Scientist: The target is RNA 2',3'-cyclic phosphodiesterase from Neptunomonas.

Target sequence: MRLFVAIDIPDNIQQEISRLYCKFHGVTWSPPERLHITLAFLGEVKTSQLSAVDNLLRSITFQPFQLSCDHFGSFNSGDIWLGVTPEEQLVALHQQLRKQLDKLGLGYEGRPFKPHITLAYTAKNEESLVLRLLESRRHFDNLNFEVDTLI

Starting binder sequence: MSASVTIETPGGSLTVYGEGVDGLEAIALLMLRRVARQHPSERREVRRYAREVRRIARRRTRRAERRLFRFVLRIRRRFRPYLPRVRFFPSR

Modelled complex:
Amino acid sequence: MRLFVAIDIPDNIQQEISRLYCKFHGVTWSPPERLHITLAFLGEVKTSQLSAVDNLLRSITFQPFQLSCDHFGSFNSGDIWLGVTPEEQLVALHQQLRKQLDKLGLGYEGRPFKPHITLAYTAKNEESLVLRLLESRRHFDNLNFEVDTLI
Amino acid sequence: MSASVTIETPGGSLTVYGEGVDGLEAIALLMLRRVARQHPSERREVRRYAREVRRIARRRTRRAERRLFRFVLRIRRRFRPYLPRVRFFPSR
């Protein structure tokens, strides 16, 4: 039903993140190969709009930049995530995408953009426990990677 | 079920994720558009595959979703040398 645009996480970083995972009742972990940073939701895109979306995405420009995955957090919805910093270039990418998507009448500005990598979902009121579990399992100070690829 | 396709930009790569019948249809058509854009000699085949994608996706059933998922895999196999990273996520 819905499309969204994201930055993929490099395979080696996916592997490092997956080492945090453990079987825990009530926690559903995102498969490592699905890990991503969502930049924008496109919503329901009609087939007639796909070429315009494709052209829009191909027009996006940015300079390569480094990200650090360095802290855990949660949303009230039960999302457990890994935060990414600095946020500025991600916010700029998000805004560039939103500006162009708005011209096409696609998606909408929901809540404030908070770049993150969703790791898991849990029941409400379990977030603090899962965050403590993740901190106890942390084997890294930071996970660093570049957002870049000239193809 | 879901799939994704990576699209190249001047600054890097962006990935589009699609879920369900509507999402898989969109991913398939984006894959095919990329092939036709970069390899004009394949345009007739691309149009044939695009017609089949739309035919399967007309129904909004779980059976249509499974058929479409398998057909997107067939598209990847047929045009593998021309396609960027395409990933598939079966439903649970």

Colleague: All structures and changes in binding here are computed, not measured.

Scientist: What happens with I7→E + G11→L in the binder?

Colleague: Computed binding goes down sharply. Binder I7, on the first strand, rests against target L57, while G11 lies in a loop skimming target I60, T61 and F62. The variant has no reliable bound structure. A charge beside leucine could be costly, as could bulk in that loop, but the two effects cannot be separated.

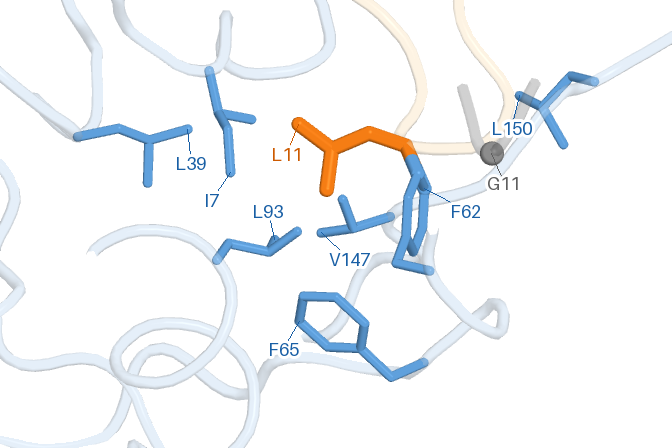
G11→L is shown near target residues including F62, V147 and L150, with the old residue gray, the new orange and the target blue. Here and below, any dashes link polar atoms that lie close in one sampled model; the text counts only contacts that most of the models share.

Scientist: What about R34→S + H39→Q + P84→T?

Colleague: This variant outperforms the starting design in silico and becomes the parent for further mutations. Binder R34, on the first helix, puts a positive charge near target R58, whereas serine only grazes it. Relief of repulsion is a plausible reason. Positions 39 and 84 lie in loops with no lasting target contact before or after, though they may contribute indirectly.

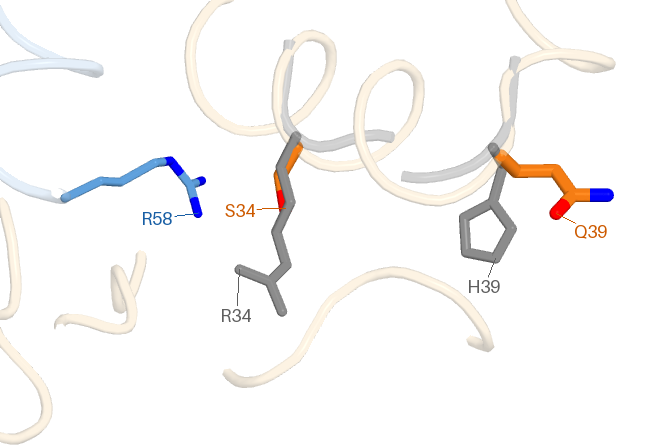
R34→S and H39→Q are shown with target R58.

Scientist: And A26→M + L30→R?

Colleague: The pair is predicted to destabilize the complex severely, so the parent stays. On the first helix, binder A26 nestles against target L3 and L50, and binder L30 meets target D54. The new contacts are uncertain. Methionine may overfill the space, and arginine may lose useful packing despite the nearby aspartate.

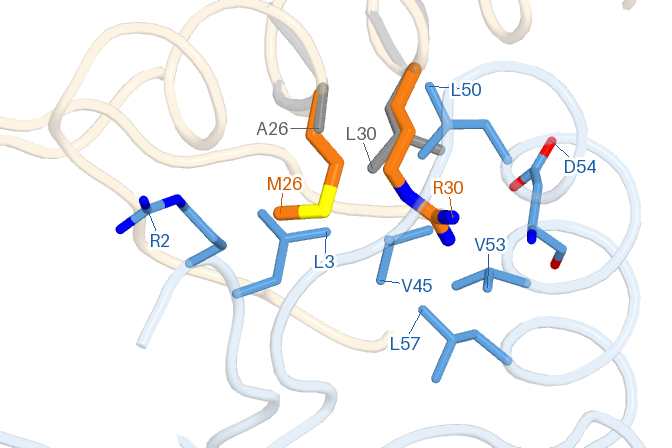
A26→M and L30→R are overlaid on the parent's pose near target L3, L50, D54 and L57.

Scientist: How does V16→N + Y17→L fare?

Colleague: It is expected to be a much weaker binder and is dropped. Both positions lie on the second strand, which pairs with a target strand. Binder V16 touches target L3. Binder Y17 makes a backbone hydrogen bond with target F4, lies against F4, A6 and H36, and hydrogen-bonds to D8. No dependable pose emerges, but asparagine makes a hydrophobic site polar, and leucine lacks tyrosine's ring and hydroxyl.

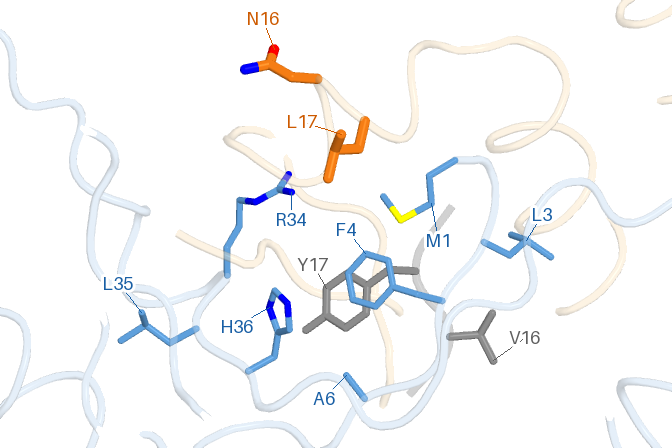
V16→N and Y17→L are overlaid on the parent's pose beside target L3, F4, A6 and H36.

Scientist: What does G11→S + S13→H + T15→Y do?

Colleague: It underperforms badly in silico, leaving the parent in place. Binder S13, on the second strand, brushes target F62 and D148 through I151. Binder T15 pairs with the backbone of target A6 and hydrogen-bonds to D8. All three replacements add bulk, so crowding is possible, but the variant cannot be placed well enough to tell.

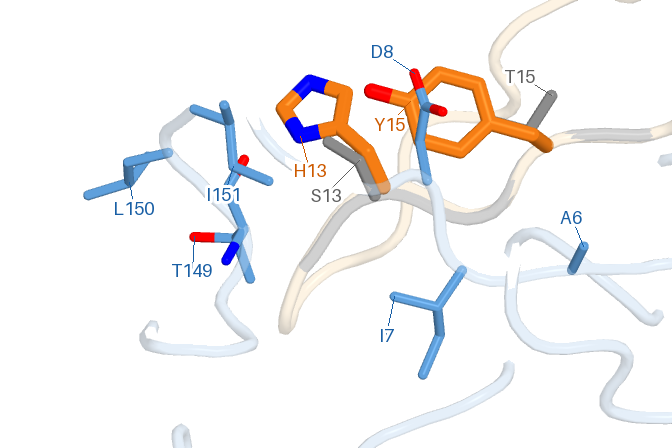
S13→H and T15→Y appear with target A6 through D8 and T149 through I151.

Scientist: And D22→E + E25→L?

Colleague: Computed binding goes up, and both mutations are carried forward. On the first helix, the longer E22 reaches target M1, though it remains near the like charge of target E44. Binder L25 settles against target T47, which glutamate hardly reached. The added packing probably helps, with neither mutation's share isolated.

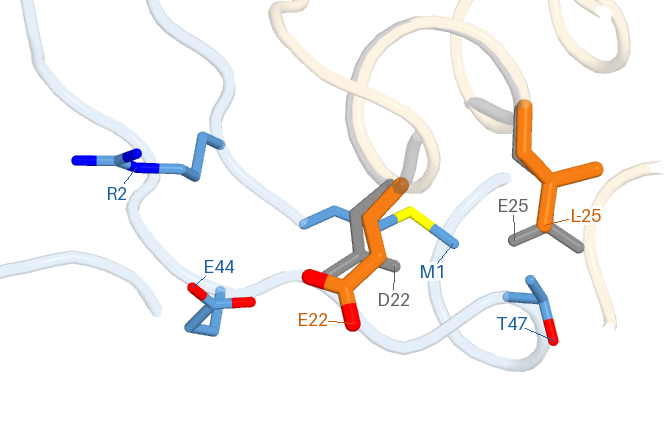
D22→E and E25→L are shown with target M1, R2, E44 and T47.

Scientist: What comes of V16→F + Y17→K?

Colleague: Computed binding falls steeply, and the variant is set aside. Its bound structure is unresolved. Phenylalanine is hydrophobic but may fit target L3 less well than compact valine. Lysine could in principle pair with target D8, yet it offers no ring to lay against F4 and H36.

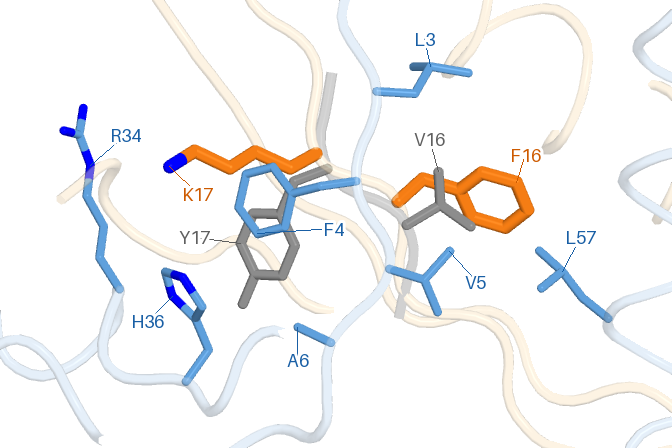
V16→F and Y17→K are superimposed on the parent's pose near target L3, F4, H36 and L57.

Scientist: How about G11→V + F89→Y?

Colleague: This is expected to be a far weaker binder, so neither mutation is kept. Binder F89, on the third strand, leans on target E33 and R34, and no trustworthy pose shows where the added hydroxyl goes. Every replacement of binder G11 so far accompanies a large loss. The loop may need glycine's size or backbone freedom, although other mutations are always present.

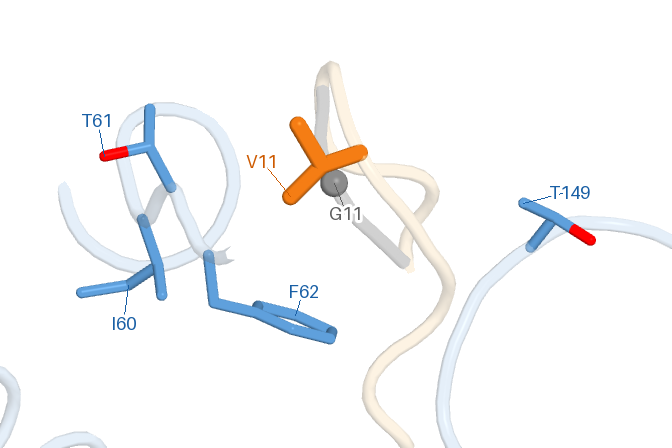
G11→V is shown with target I60, T61, F62 and T149.

Scientist: What does T9→W do alone?

Colleague: It is predicted to destabilize the complex greatly and is discarded. In the binder's loop, tryptophan keeps threonine's hydrogen bond to the target I60 backbone and presses against L57, R58 and I60. However, binder I7, P10 and L30 lose their packing against target L57, T61 and D54, respectively. The large ring seems to gain its contacts by displacing others.

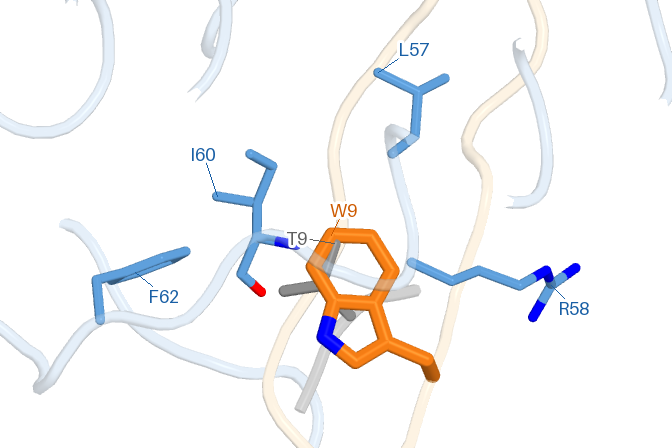
T9→W appears among target L57, R58, I60 and F62.

Scientist: And T15→A + V35→A?

Colleague: Computed binding is essentially unchanged, and the parent is retained. Binder A15 keeps the backbone bond to target A6 but loses threonine's hydrogen bond and packing with D8. Position 35, on the first helix, has no persistent target contact either way. The threonine side chain looks dispensable, though a new hydrogen bond from binder S34 to target R58 may compensate.

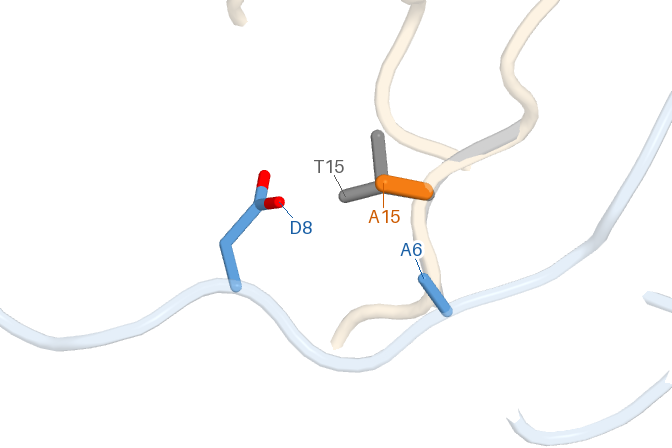
T15→A is shown with target A6 and D8.

Scientist: What about G18→A + R33→Y + P90→R?

Colleague: It underperforms by a wide margin in silico and is not kept. On the first helix, binder R33 forms a salt bridge with target D54 and a hydrogen bond with N55. Tyrosine lies against target L50, S51 and D54 but makes neither bond. Binder position 18 still only skims target R2 and L3, and position 90 has no stable contact. Binder E19 also loses its backbone bond to target R2, so the cost may come from both helix and strand.

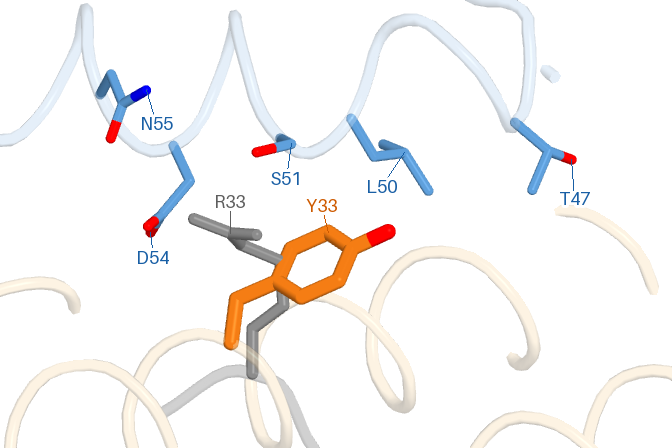
R33→Y is shown with target T47, L50, S51, D54 and N55.

Scientist: How does R33→T + F89→H compare?

Colleague: Computed binding drops far below that of the parent, which stays. Binder T33 scarcely reaches target D54, and the salt bridge and N55 bond disappear. Binder H89 holds on to target R34 but loses E33, while binder R92 comes near the like charge of target R34. Both variants lacking R33 suggest that its salt bridge matters, though neither isolates it.

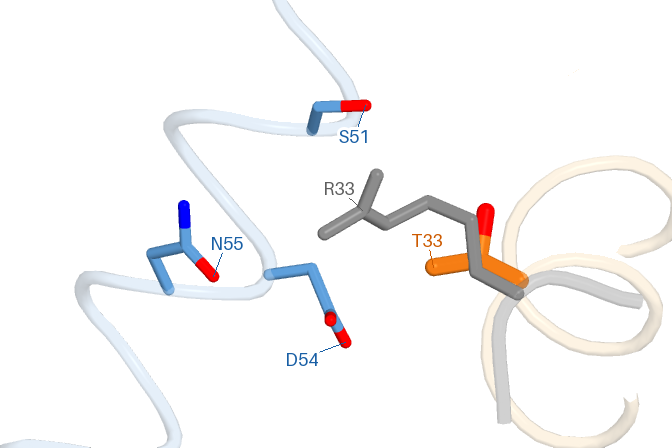
R33→T appears beside target S51, D54 and N55.

Scientist: What happens with E8→P?

Colleague: It is predicted to stabilize the complex and joins the parent. On the first strand, glutamate only brushes target R58 and I151, and proline similarly brushes R58 and L150, which explains little. Elsewhere, binder S34 gains a hydrogen bond to target R58, and binder E22 no longer sits close to target E44. Proline may act indirectly by restricting the backbone.

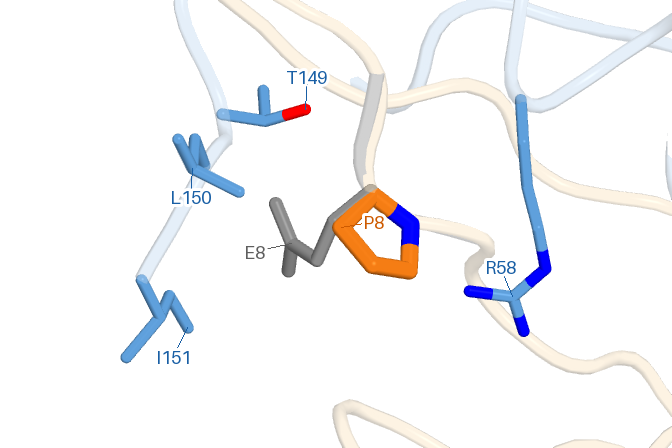
E8→P is shown with target R58, T149, L150 and I151.

Scientist: And T15→N + Y17→A?

Colleague: The variant is expected to be a much weaker binder and is dropped. Both backbone bonds survive, and binder N15 still hydrogen-bonds to target D8, though without threonine's packing. Binder A17 touches target F4 but loses A6, H36 and the D8 bond. Binder S34 also loses its bond to target R58. Since alanine seems tolerated at position 15, losing tyrosine is the likelier cause.

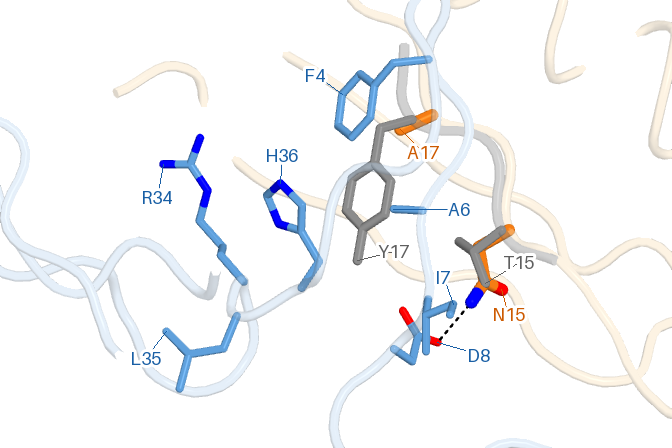
T15→N and Y17→A appear with target residues including F4, A6, D8 and H36.

Scientist: What about S34→Q + V72→M?

Colleague: It outperforms the parent in silico, and both mutations are kept. Binder Q34 gives up serine's hydrogen bond to target R58 and only grazes that residue. Position 72, on the third helix, has no sustained target contact before or after. The contacts do not explain this gain.

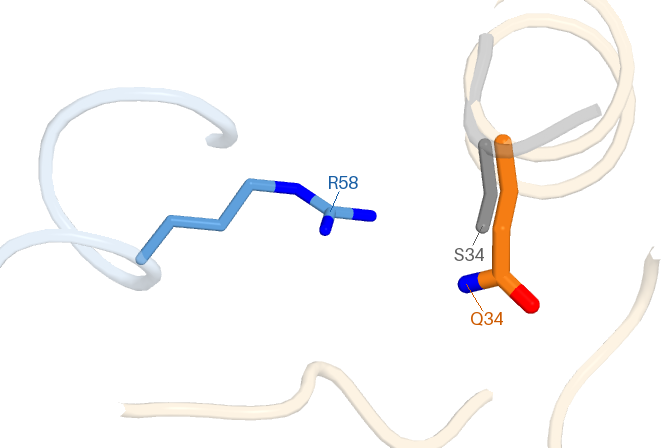
S34→Q is shown with target R58.

Scientist: Which design is best overall?

Colleague: That last variant, which is predicted to bind far better than the start and has a confidently modelled interface. It carries E8→P + D22→E + E25→L + R34→Q + H39→Q + V72→M + P84→T.

Final binder sequence: MSASVTIPTPGGSLTVYGEGVEGLLAIALLMLRQVARQQPSERREVRRYAREVRRIARRRTRRAERRLFRFMLRIRRRFRPYLTRVRFFPSR

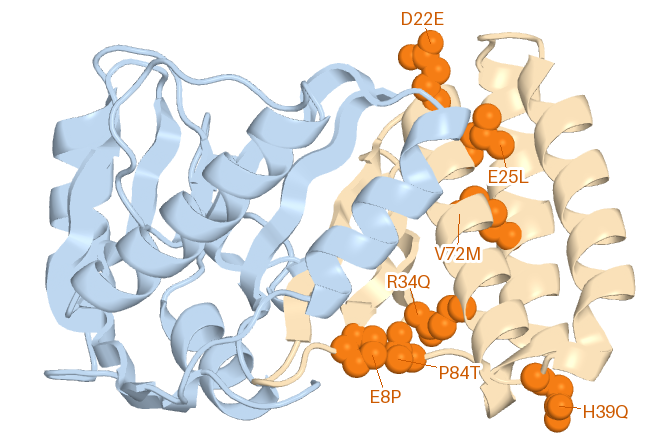
The final complex shows the target in pale blue and the binder in pale orange, with side chains that differ from the start as orange spheres.

Scientist: So what does this target want from a binder?

Colleague: The predictions favor a strand whose backbone at positions 15, 17 and 19 pairs with target A6, F4 and R2. Along it, they favor hydrophobic L14, compact V16, and tyrosine at 17 to reach target F4, H36 and D8. On the neighboring helix, they favor small A26, leucines at 25, 29 and 30 against target T47 and L50, E22 reaching target M1, and R33 bridging to target D54. An uncharged residue at binder position 34 appears to suit target R58. Binder I7 and P8 cover target L57 and R58, and binder F89 covers target E33 and R34.

They disfavor tryptophan at binder position 9 and, judging only from combined mutations, replacing G11, putting charge at 7 or 30, enlarging 16 or 26, or giving up Y17, R33 or F89.